# Swaps in a nanobody against a PqqD family peptide chaperone

The target was the HPr-rel-A system PqqD family peptide chaperone from Thioalkalivibrio.

Target sequence: MSRRRWQRTDGLQQRTLGQECVVFHPGAGTTHLLTPAAAALMDGLAKGVAMDEAALARHLGLSEKDAEAELGRWLSSLQTADLIREHP

Starting nanobody, numbered sequentially along the chain: QLQLVESGGGLVQAGGSMRLSCAASGSIPDEYMGWHRQAPGKQRELVAAILGGFTYQDDSVKGRFTISRDNTKNTVYLQMNSLKVEDTAVYYCARLNFFNSDPDYWGQGTQVTVSS

Co-folded model of the target and the binder:
Amino acid sequence: MSRRRWQRTDGLQQRTLGQECVVFHPGAGTTHLLTPAAAALMDGLAKGVAMDEAALARHLGLSEKDAEAELGRWLSSLQTADLIREHP
Amino acid sequence: QLQLVESGGGLVQAGGSMRLSCAASGSIPDEYMGWHRQAPGKQRELVAAILGGFTYQDDSVKGRFTISRDNTKNTVYLQMNSLKVEDTAVYYCARLNFFNSDPDYWGQGTQVTVSS
């Protein structure tokens, strides 16, 4: 079974300002204000780390059922913003 | 049209406990839900959030507050233990977005007052 692995996009600049997590993508020229859930997912993909969905689910504390139901959509949202990419 | 109704607030002595409830008018299974609070003279701040099995608690309440949900009752709870005077605020239930920090829907709020 093929396991898709995800990694953080190179060059992102992330800062935590109080309760806010702000990510700047200099290549795209975009700035994103992340919710705690989105920030936690990005933290699982720290610099140089690639994870499949099972590893990300464990990082987030999600059951297998919740991961199957929701994690794909969360990853798609971050990928669309180019904050994560599929690992080769 | 989602409506959120908070209940359970009131007056409690410091060190005490209280449970807030947020009843939703529509289904909220697996929705990203949170509790915010606004103390006098301060901006509204996120206290706790829940999305599926993921939970978040602000550092100021970590270890003391627990967020949970009962999808069969369309209700989100905030269990508050070891209450402090600085926890005094109006507490709001809200539906959050995964990617955008602005909540879509707010409840009317419930006052929590912690006396010393």

Every structure and every effect on binding described here was computed, not measured.

## N100D and D104N

Swapping N100D and D104N into CDR3 left predicted affinity about the same, so the starting sequence remained the working design. Binder Asn100 had only grazed target Leu33 and Thr35, and Asp100 still grazed Thr35. Position 104 made no lasting contact in either form, so the charge probably moved between two places where it mattered little.

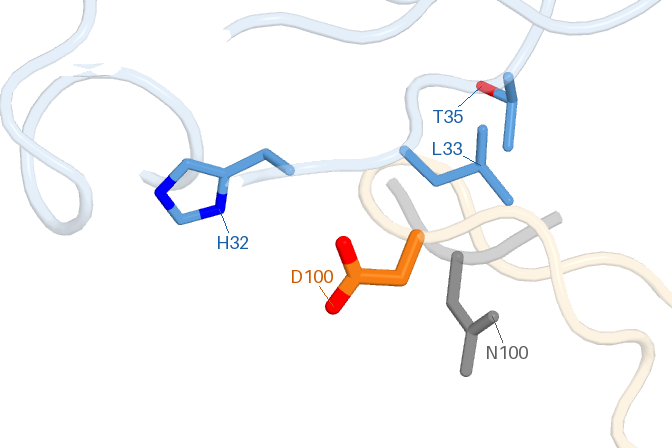
N100D beside target His32, Leu33 and Thr35, with the old side chain gray, the new one orange and target residues blue. The close-ups each come from a single predicted structure, whose polar contacts are dashed; some don't hold up in repeat predictions, and the text doesn't count them.

## Y32F and S101A

The mutant with Y32F in CDR1 and S101A in CDR3 was predicted to bind more weakly. Binder Tyr32 had rested on target Thr35 and Ala37 and hydrogen-bonded to the Ala37 backbone, while binder Ser101 lay against target Leu33. Each swap removed a hydroxyl. Losing the tyrosine's hydrogen bond was a plausible cost, but the mutant could not be placed reliably enough to check.

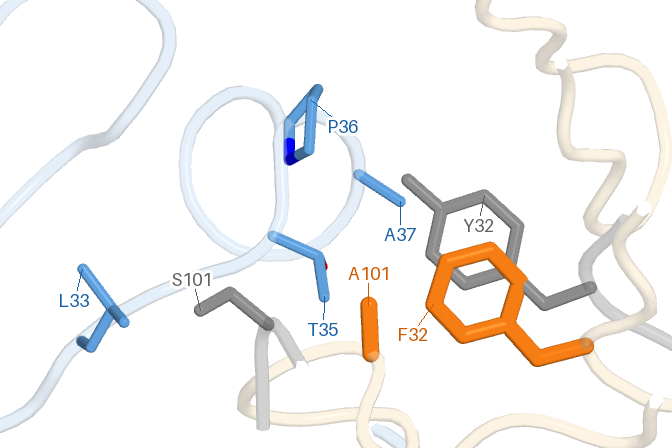
Y32F and S101A with target Leu33, Thr35, Pro36 and Ala37.

## F54S and S101A

Pairing F54S in CDR2 with S101A was disfavored by the calculation. Binder Phe54 had covered Pro36, Ala37 and Ala40, a nonpolar patch on a target helix. A small, polar serine would be a poor substitute there, although no dependable structure emerged and S101A may have shared the blame.

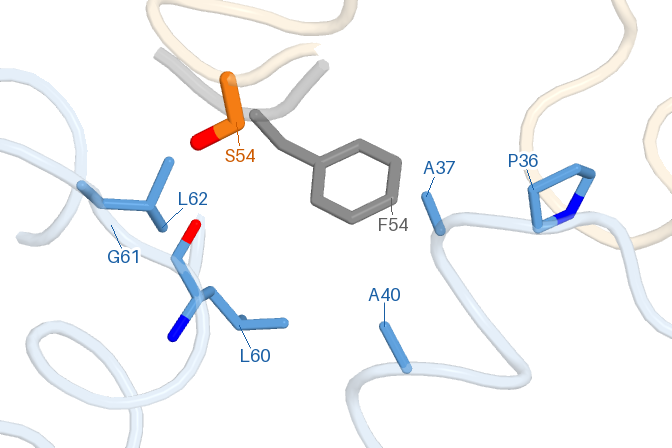
F54S laid onto the earlier design's pose, near target Pro36, Ala37, Ala40 and Leu60.

## D30S and D58H

Predicted affinity increased with D30S in CDR1 and D58H in CDR2, and this mutant became the working design. Binder Asp30 had sat near target Asp66 and Glu70. Neutral Ser30 made no steady contact, so any benefit from it probably came from relieving repulsion. Binder His58 leaned on target Gln19, where Asp58 had formed a hydrogen bond, and Gln19 now bonded to binder Asp59 while losing its bond to the Leu46 backbone. Binder Gly53 also gained a backbone hydrogen bond with target Leu60.

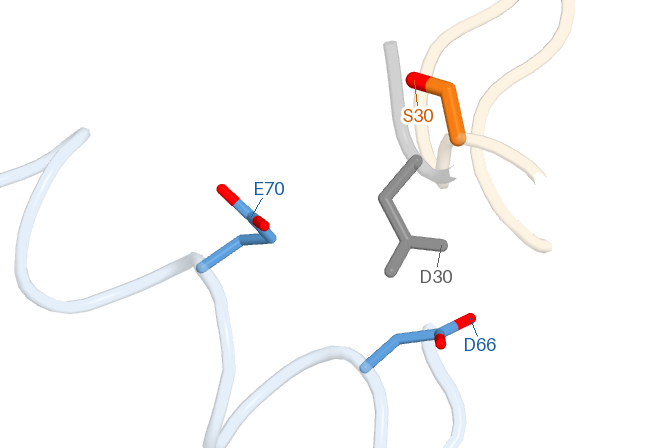
D30S next to target Asp66 and Glu70.

## Y32F and N100D

Y32F together with N100D was expected to hurt badly. The model gave no trustworthy pose, but phenylalanine lacks the hydroxyl with which binder Tyr32 had bonded to the target's Ala37 backbone. Binder Asn100 had only brushed target Thr35, and N100D had been tolerated in the first mutant, so suspicion fell mainly on Y32F.

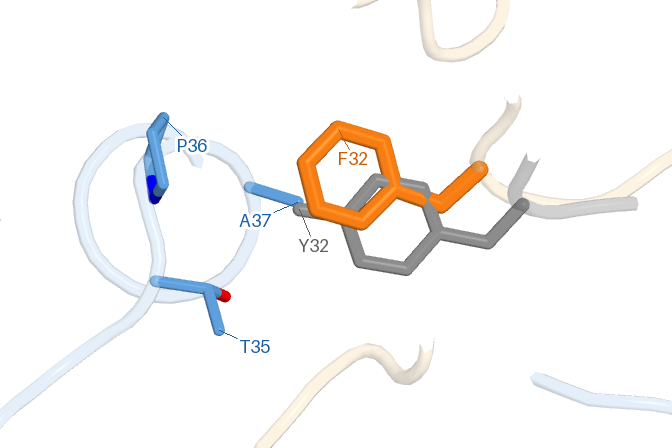
Y32F beside target Thr35, Pro36 and Ala37.

## F99L and N100D

With F99L and N100D in CDR3, the nanobody was predicted to bind much more tightly, and both swaps were carried forward. Binder Phe99 had touched target His32, Ser77, Leu78 and Ala81. The smaller Leu99 kept only His32 of these, but its backbone hydrogen-bonded to that of target Thr35. Binder Asp100 lay against His32 and hydrogen-bonded to it, and binder Tyr32 and His58 gained bonds to target Thr35 and Gln19, respectively. Since N100D had brought no gain in other pairings, the two swaps may have worked together to reseat the loop.

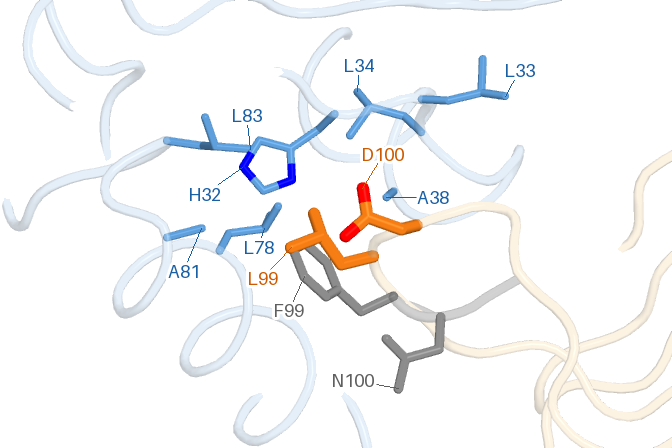
F99L and N100D with target His32, Leu33, Leu78 and Ala81.

## Y32I and F98L

Predicted affinity fell sharply with Y32I in CDR1 and F98L in CDR3. Binder Phe98 had nestled among target Ala37, Ala38, Trp74, Ser77 and Leu78, while binder Tyr32 hydrogen-bonded to Thr35 and Ala37. Leucine would fill less of that space, and an isoleucine side chain cannot form those bonds. No reliable pose was available to show which loss mattered more.

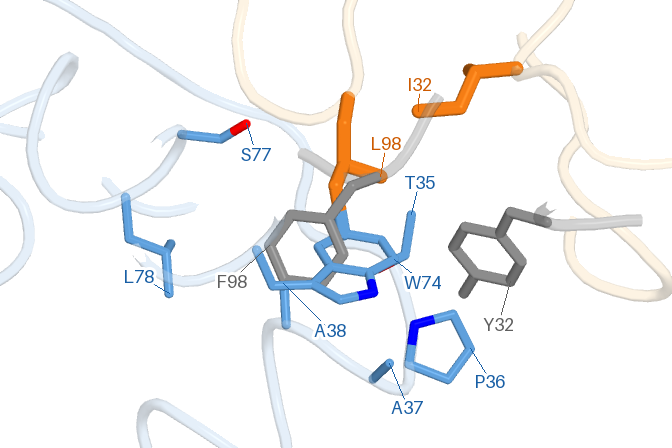
F98L and Y32I among target Thr35, Ala37, Ala38, Trp74 and Leu78.

## E31K and L99F

The calculation favored E31K in CDR1 combined with L99F, and the working design took on both. Binder Glu31 had lacked a steady partner, whereas Lys31 formed a salt bridge with target Glu70, a natural match for this acidic stretch. Restoring binder Phe99 traded the His32 contact and the Thr35 backbone bond for packing on target Ser77, Leu78 and Ala81. With the charge reversal alongside it, this result did not establish that phenylalanine was preferable to leucine.

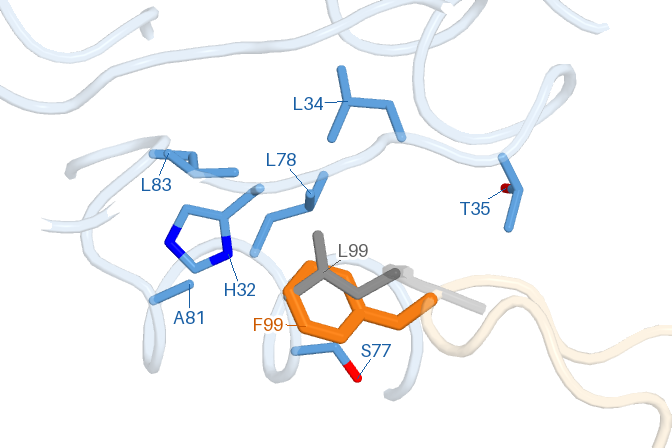
L99F near target His32, Thr35, Ser77, Leu78 and Ala81.

## Y32G and L51M

The mutant carrying Y32G and the CDR2 swap L51M was far less likely to bind, by the model. Binder Met51 kept leucine's contact with target Trp74 and also reached Ala37, but Gly32 lost both the packing and the hydrogen bond that tyrosine had made there. The salt bridge from binder Lys31 to target Glu70 disappeared too, suggesting that the tyrosine helped position its neighbors.

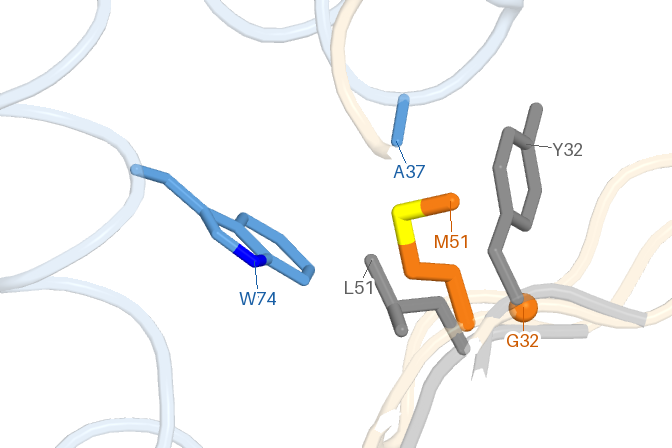
L51M and Y32G near target Ala37 and Trp74, with the old binder laid onto the new pose.

## S30Y and Y32S

Two CDR1 swaps, S30Y and Y32S, greatly decreased predicted affinity. Binder Tyr30 lay on target Glu70, where Ser30 had touched Asp66. Binder Ser32 made no lasting contact, and the Lys31 salt bridge was again lost. Serine has a hydroxyl, but was presumably too short to deliver it to the target's Ala37 backbone.

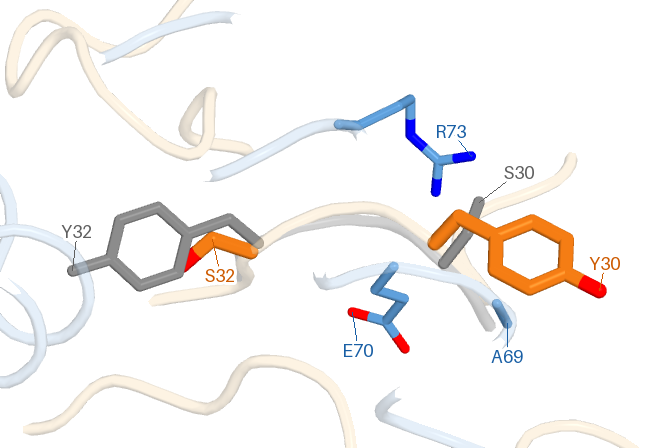
S30Y and Y32S with target Ala69, Glu70 and Arg73, the old binder laid onto the new pose.

## S30R, K31V and D100T

The triple mutant S30R, K31V and D100T was predicted to bind more tightly and became the working design. Binder Val31 gave up the salt bridge but packed against target Asp66, Glu70 and Trp74, while binder Pro29 settled onto target Ala69 and Glu70. A closer fit of CDR1 against the helix may have outweighed the lost ion pair. Binder Arg30 lost serine's contact with Asp66, though its charge could suit the acidic surroundings. Binder Thr100, like the aspartate it replaced, merely skimmed target Thr35.

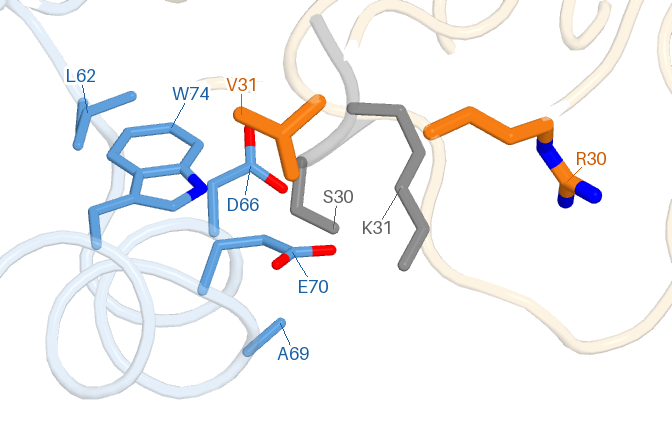
K31V and S30R beside target Asp66, Ala69, Glu70 and Trp74.

## H58D and F98P

H58D with F98P was strongly disfavored by the calculation. Binder His58 had hardly reached target Gln19, but binder Phe98 had contacted target Ala37, Ala38, Leu41, Trp74 and Leu78, with a backbone hydrogen bond to Thr35. Proline removes the aromatic ring and the backbone NH and constrains the loop. That made it the likelier culprit, although the complex could not be modelled with confidence.

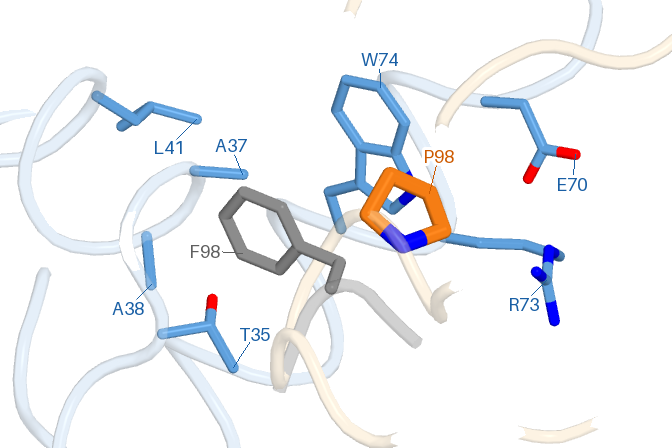
F98P laid onto the earlier design's pose, with target Thr35, Ala37, Ala38, Leu41 and Trp74.

## Y32L and H58S

Much weaker binding was predicted for Y32L with H58S. No convincing pose was found, but binder His58 had little contact to lose. Leucine at binder position 32 offered nonpolar bulk with no way to hydrogen-bond to target Ala37, consistent with this site needing both tyrosine's reach and its hydroxyl.

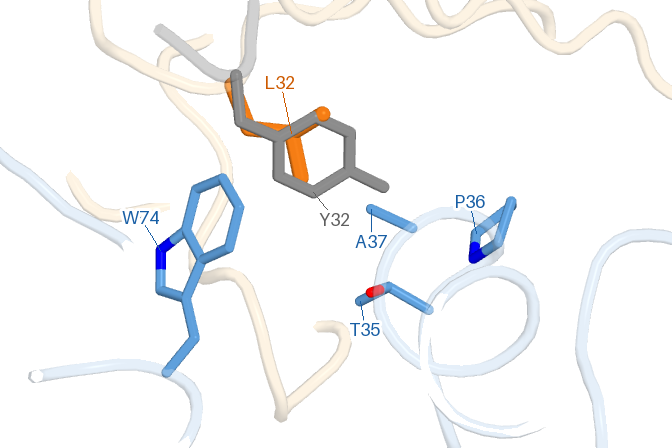
Y32L near target Thr35, Pro36, Ala37 and Trp74.

## G53D, H58D and F99L

The CDR2 swaps G53D and H58D, together with F99L, were expected to hurt. Binder Gly53 had made backbone hydrogen bonds with target Leu60 and Gly61, and Asp53 kept only the first. Binder Leu99 retained target Ser77 but lost Leu78 and Ala81, this time without gaining a bond to Thr35. A hydrogen bond from binder Asp58 to target Gln19 apparently did not compensate. F99L had earlier been part of a large predicted gain, so its value may depend on its neighbors.

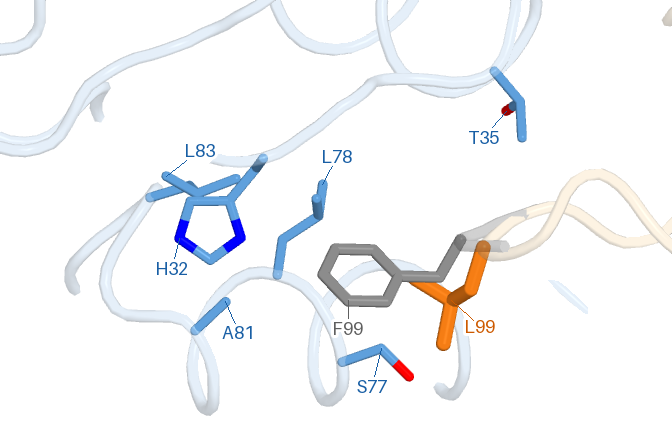
F99L with target His32, Thr35, Ser77, Leu78 and Ala81.

## F54Y, H58D and F98P

Predicted affinity dropped steeply with F54Y, H58D and F98P. Binder Phe54 had rested on target Pro36 and Ala40, whose side chains offer no partner for an added hydroxyl. The mutant's placement was uncertain, however, and the other two swaps had already been strongly disfavored together, so little could be learned about Tyr54.

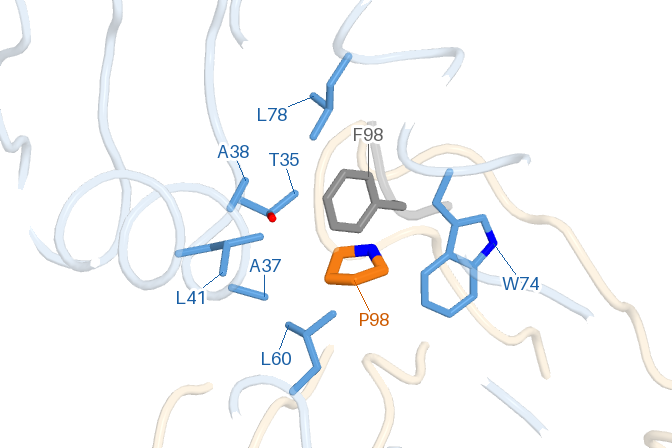
F98P among target Thr35, Ala38, Leu41, Trp74 and Leu78.

## H58N, F98A and F99S

By the model, H58N, F98A and F99S made binding far less likely. Binder Ala98 still hydrogen-bonded to target Thr35 through its backbone but packed only on Leu78. Binder Ser99 just brushed target Leu33 and Thr35, and Asn58 had no steady partner. The nanobody shifted, lifting its Pro29 off the helix and bringing its Arg30 near the like charge of target Lys65. Backbone bonds seemed unable to replace the two aromatic rings.

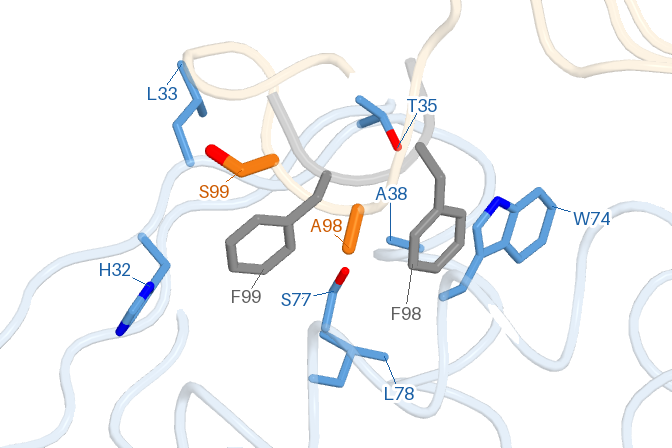
F98A and F99S with target Leu33, Thr35, Trp74, Ser77 and Leu78.

## P29Q and F98Y

The mutant with P29Q in CDR1 and F98Y was predicted to bind far more weakly. Binder Pro29 had lain against target Ala69 and Glu70, and glutamine may have loosened the loop. Binder Tyr98 would bring a hydroxyl into the nonpolar site around target Leu41, Trp74 and Leu78. Both explanations remained tentative without a credible pose.

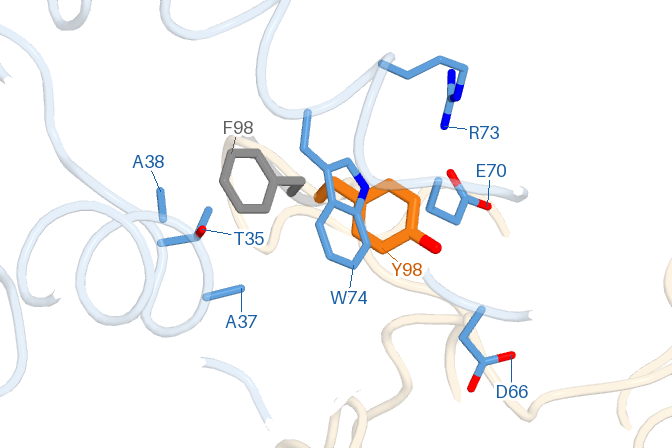
F98Y laid onto the earlier design's pose, near target Thr35, Ala37, Ala38 and Trp74.

## F54N and R95K

F54N, paired with R95K in CDR3, decreased predicted affinity. Binder Asn54 kept target Ala40 and hydrogen-bonded to the Leu60 backbone, but no longer covered Pro36. Binder Tyr32 also lost its bond to target Ala37. Binder Lys95 preserved arginine's salt bridge with target Glu70 and was no longer close to the like charge of Arg73, so losing the ring at position 54 seemed the more probable cause.

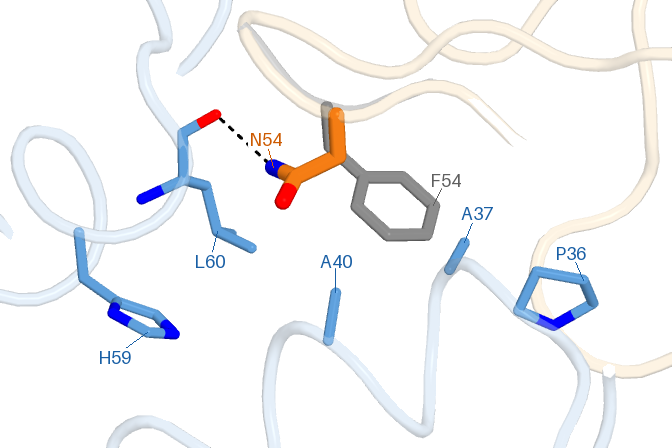
F54N beside target Pro36, Ala37, Ala40 and Leu60.

## L51F and T100Y

L51F with T100Y made essentially no difference to predicted affinity, and neither swap was kept. Binder Leu51 had touched target Ala37, Leu60, Leu62 and Trp74, while Phe51 lay on Pro36, Ala37 and Ala40, perhaps an even exchange of nonpolar contacts. Binder Tyr100, despite its size, only grazed target Thr35, as threonine had.

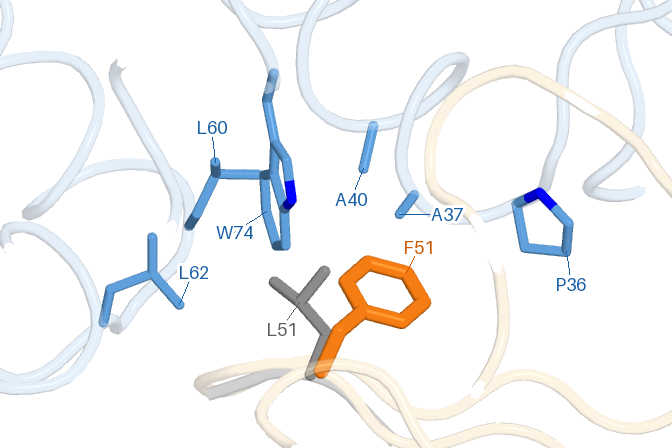
L51F with target Pro36, Ala37, Ala40, Leu60, Leu62 and Trp74.

## The best design and what this target wants

The top-ranked design came from the S30R, K31V and D100T mutant. It differed from the start by D30R, E31V, D58H and N100T and was predicted to bind much more tightly, with a confidently modelled interface.

Final sequence: QLQLVESGGGLVQAGGSMRLSCAASGSIPRVYMGWHRQAPGKQRELVAAILGGFTYQHDSVKGRFTISRDNTKNTVYLQMNSLKVEDTAVYYCARLNFFTSDPDYWGQGTQVTVSS

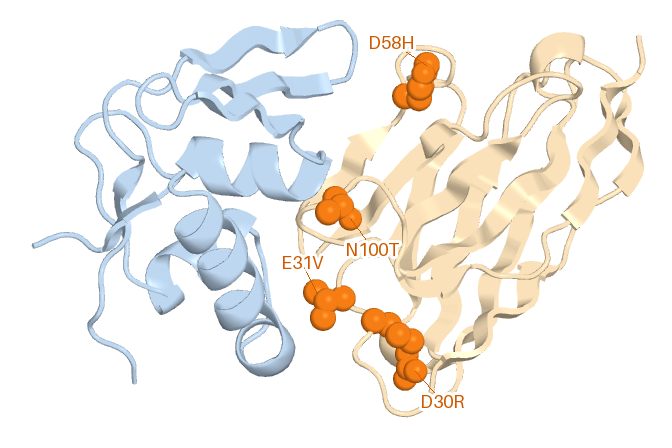
The whole final complex, with the target pale blue, the binder pale orange and side chains that differ from the start as orange spheres.

Because swaps always came in groups, preferences at single positions were inferred. The predictions most consistently favored binder Tyr32, which hydrogen-bonded to the target's Ala37 backbone, and binder Phe98, which filled the nonpolar site around target Ala38, Leu41, Trp74 and Leu78. Around these, they favored Phe54 over target Pro36 and Ala40, a hydrophobic leucine or phenylalanine at binder positions 51 and 99, and Gly53 for backbone pairing with target Leu60 and Gly61.

Facing target Asp66 and Glu70, the predictions preferred neutral or positive residues at binder positions 30 and 31, with valine packing well at 31 and Arg95 supplying a salt bridge. Binder position 100 accepted varied side chains. The changes to avoid were acidic residues facing that patch, small polar residues at position 54, and any of the tested replacements for Tyr32 or Phe98, even those differing by a single hydroxyl.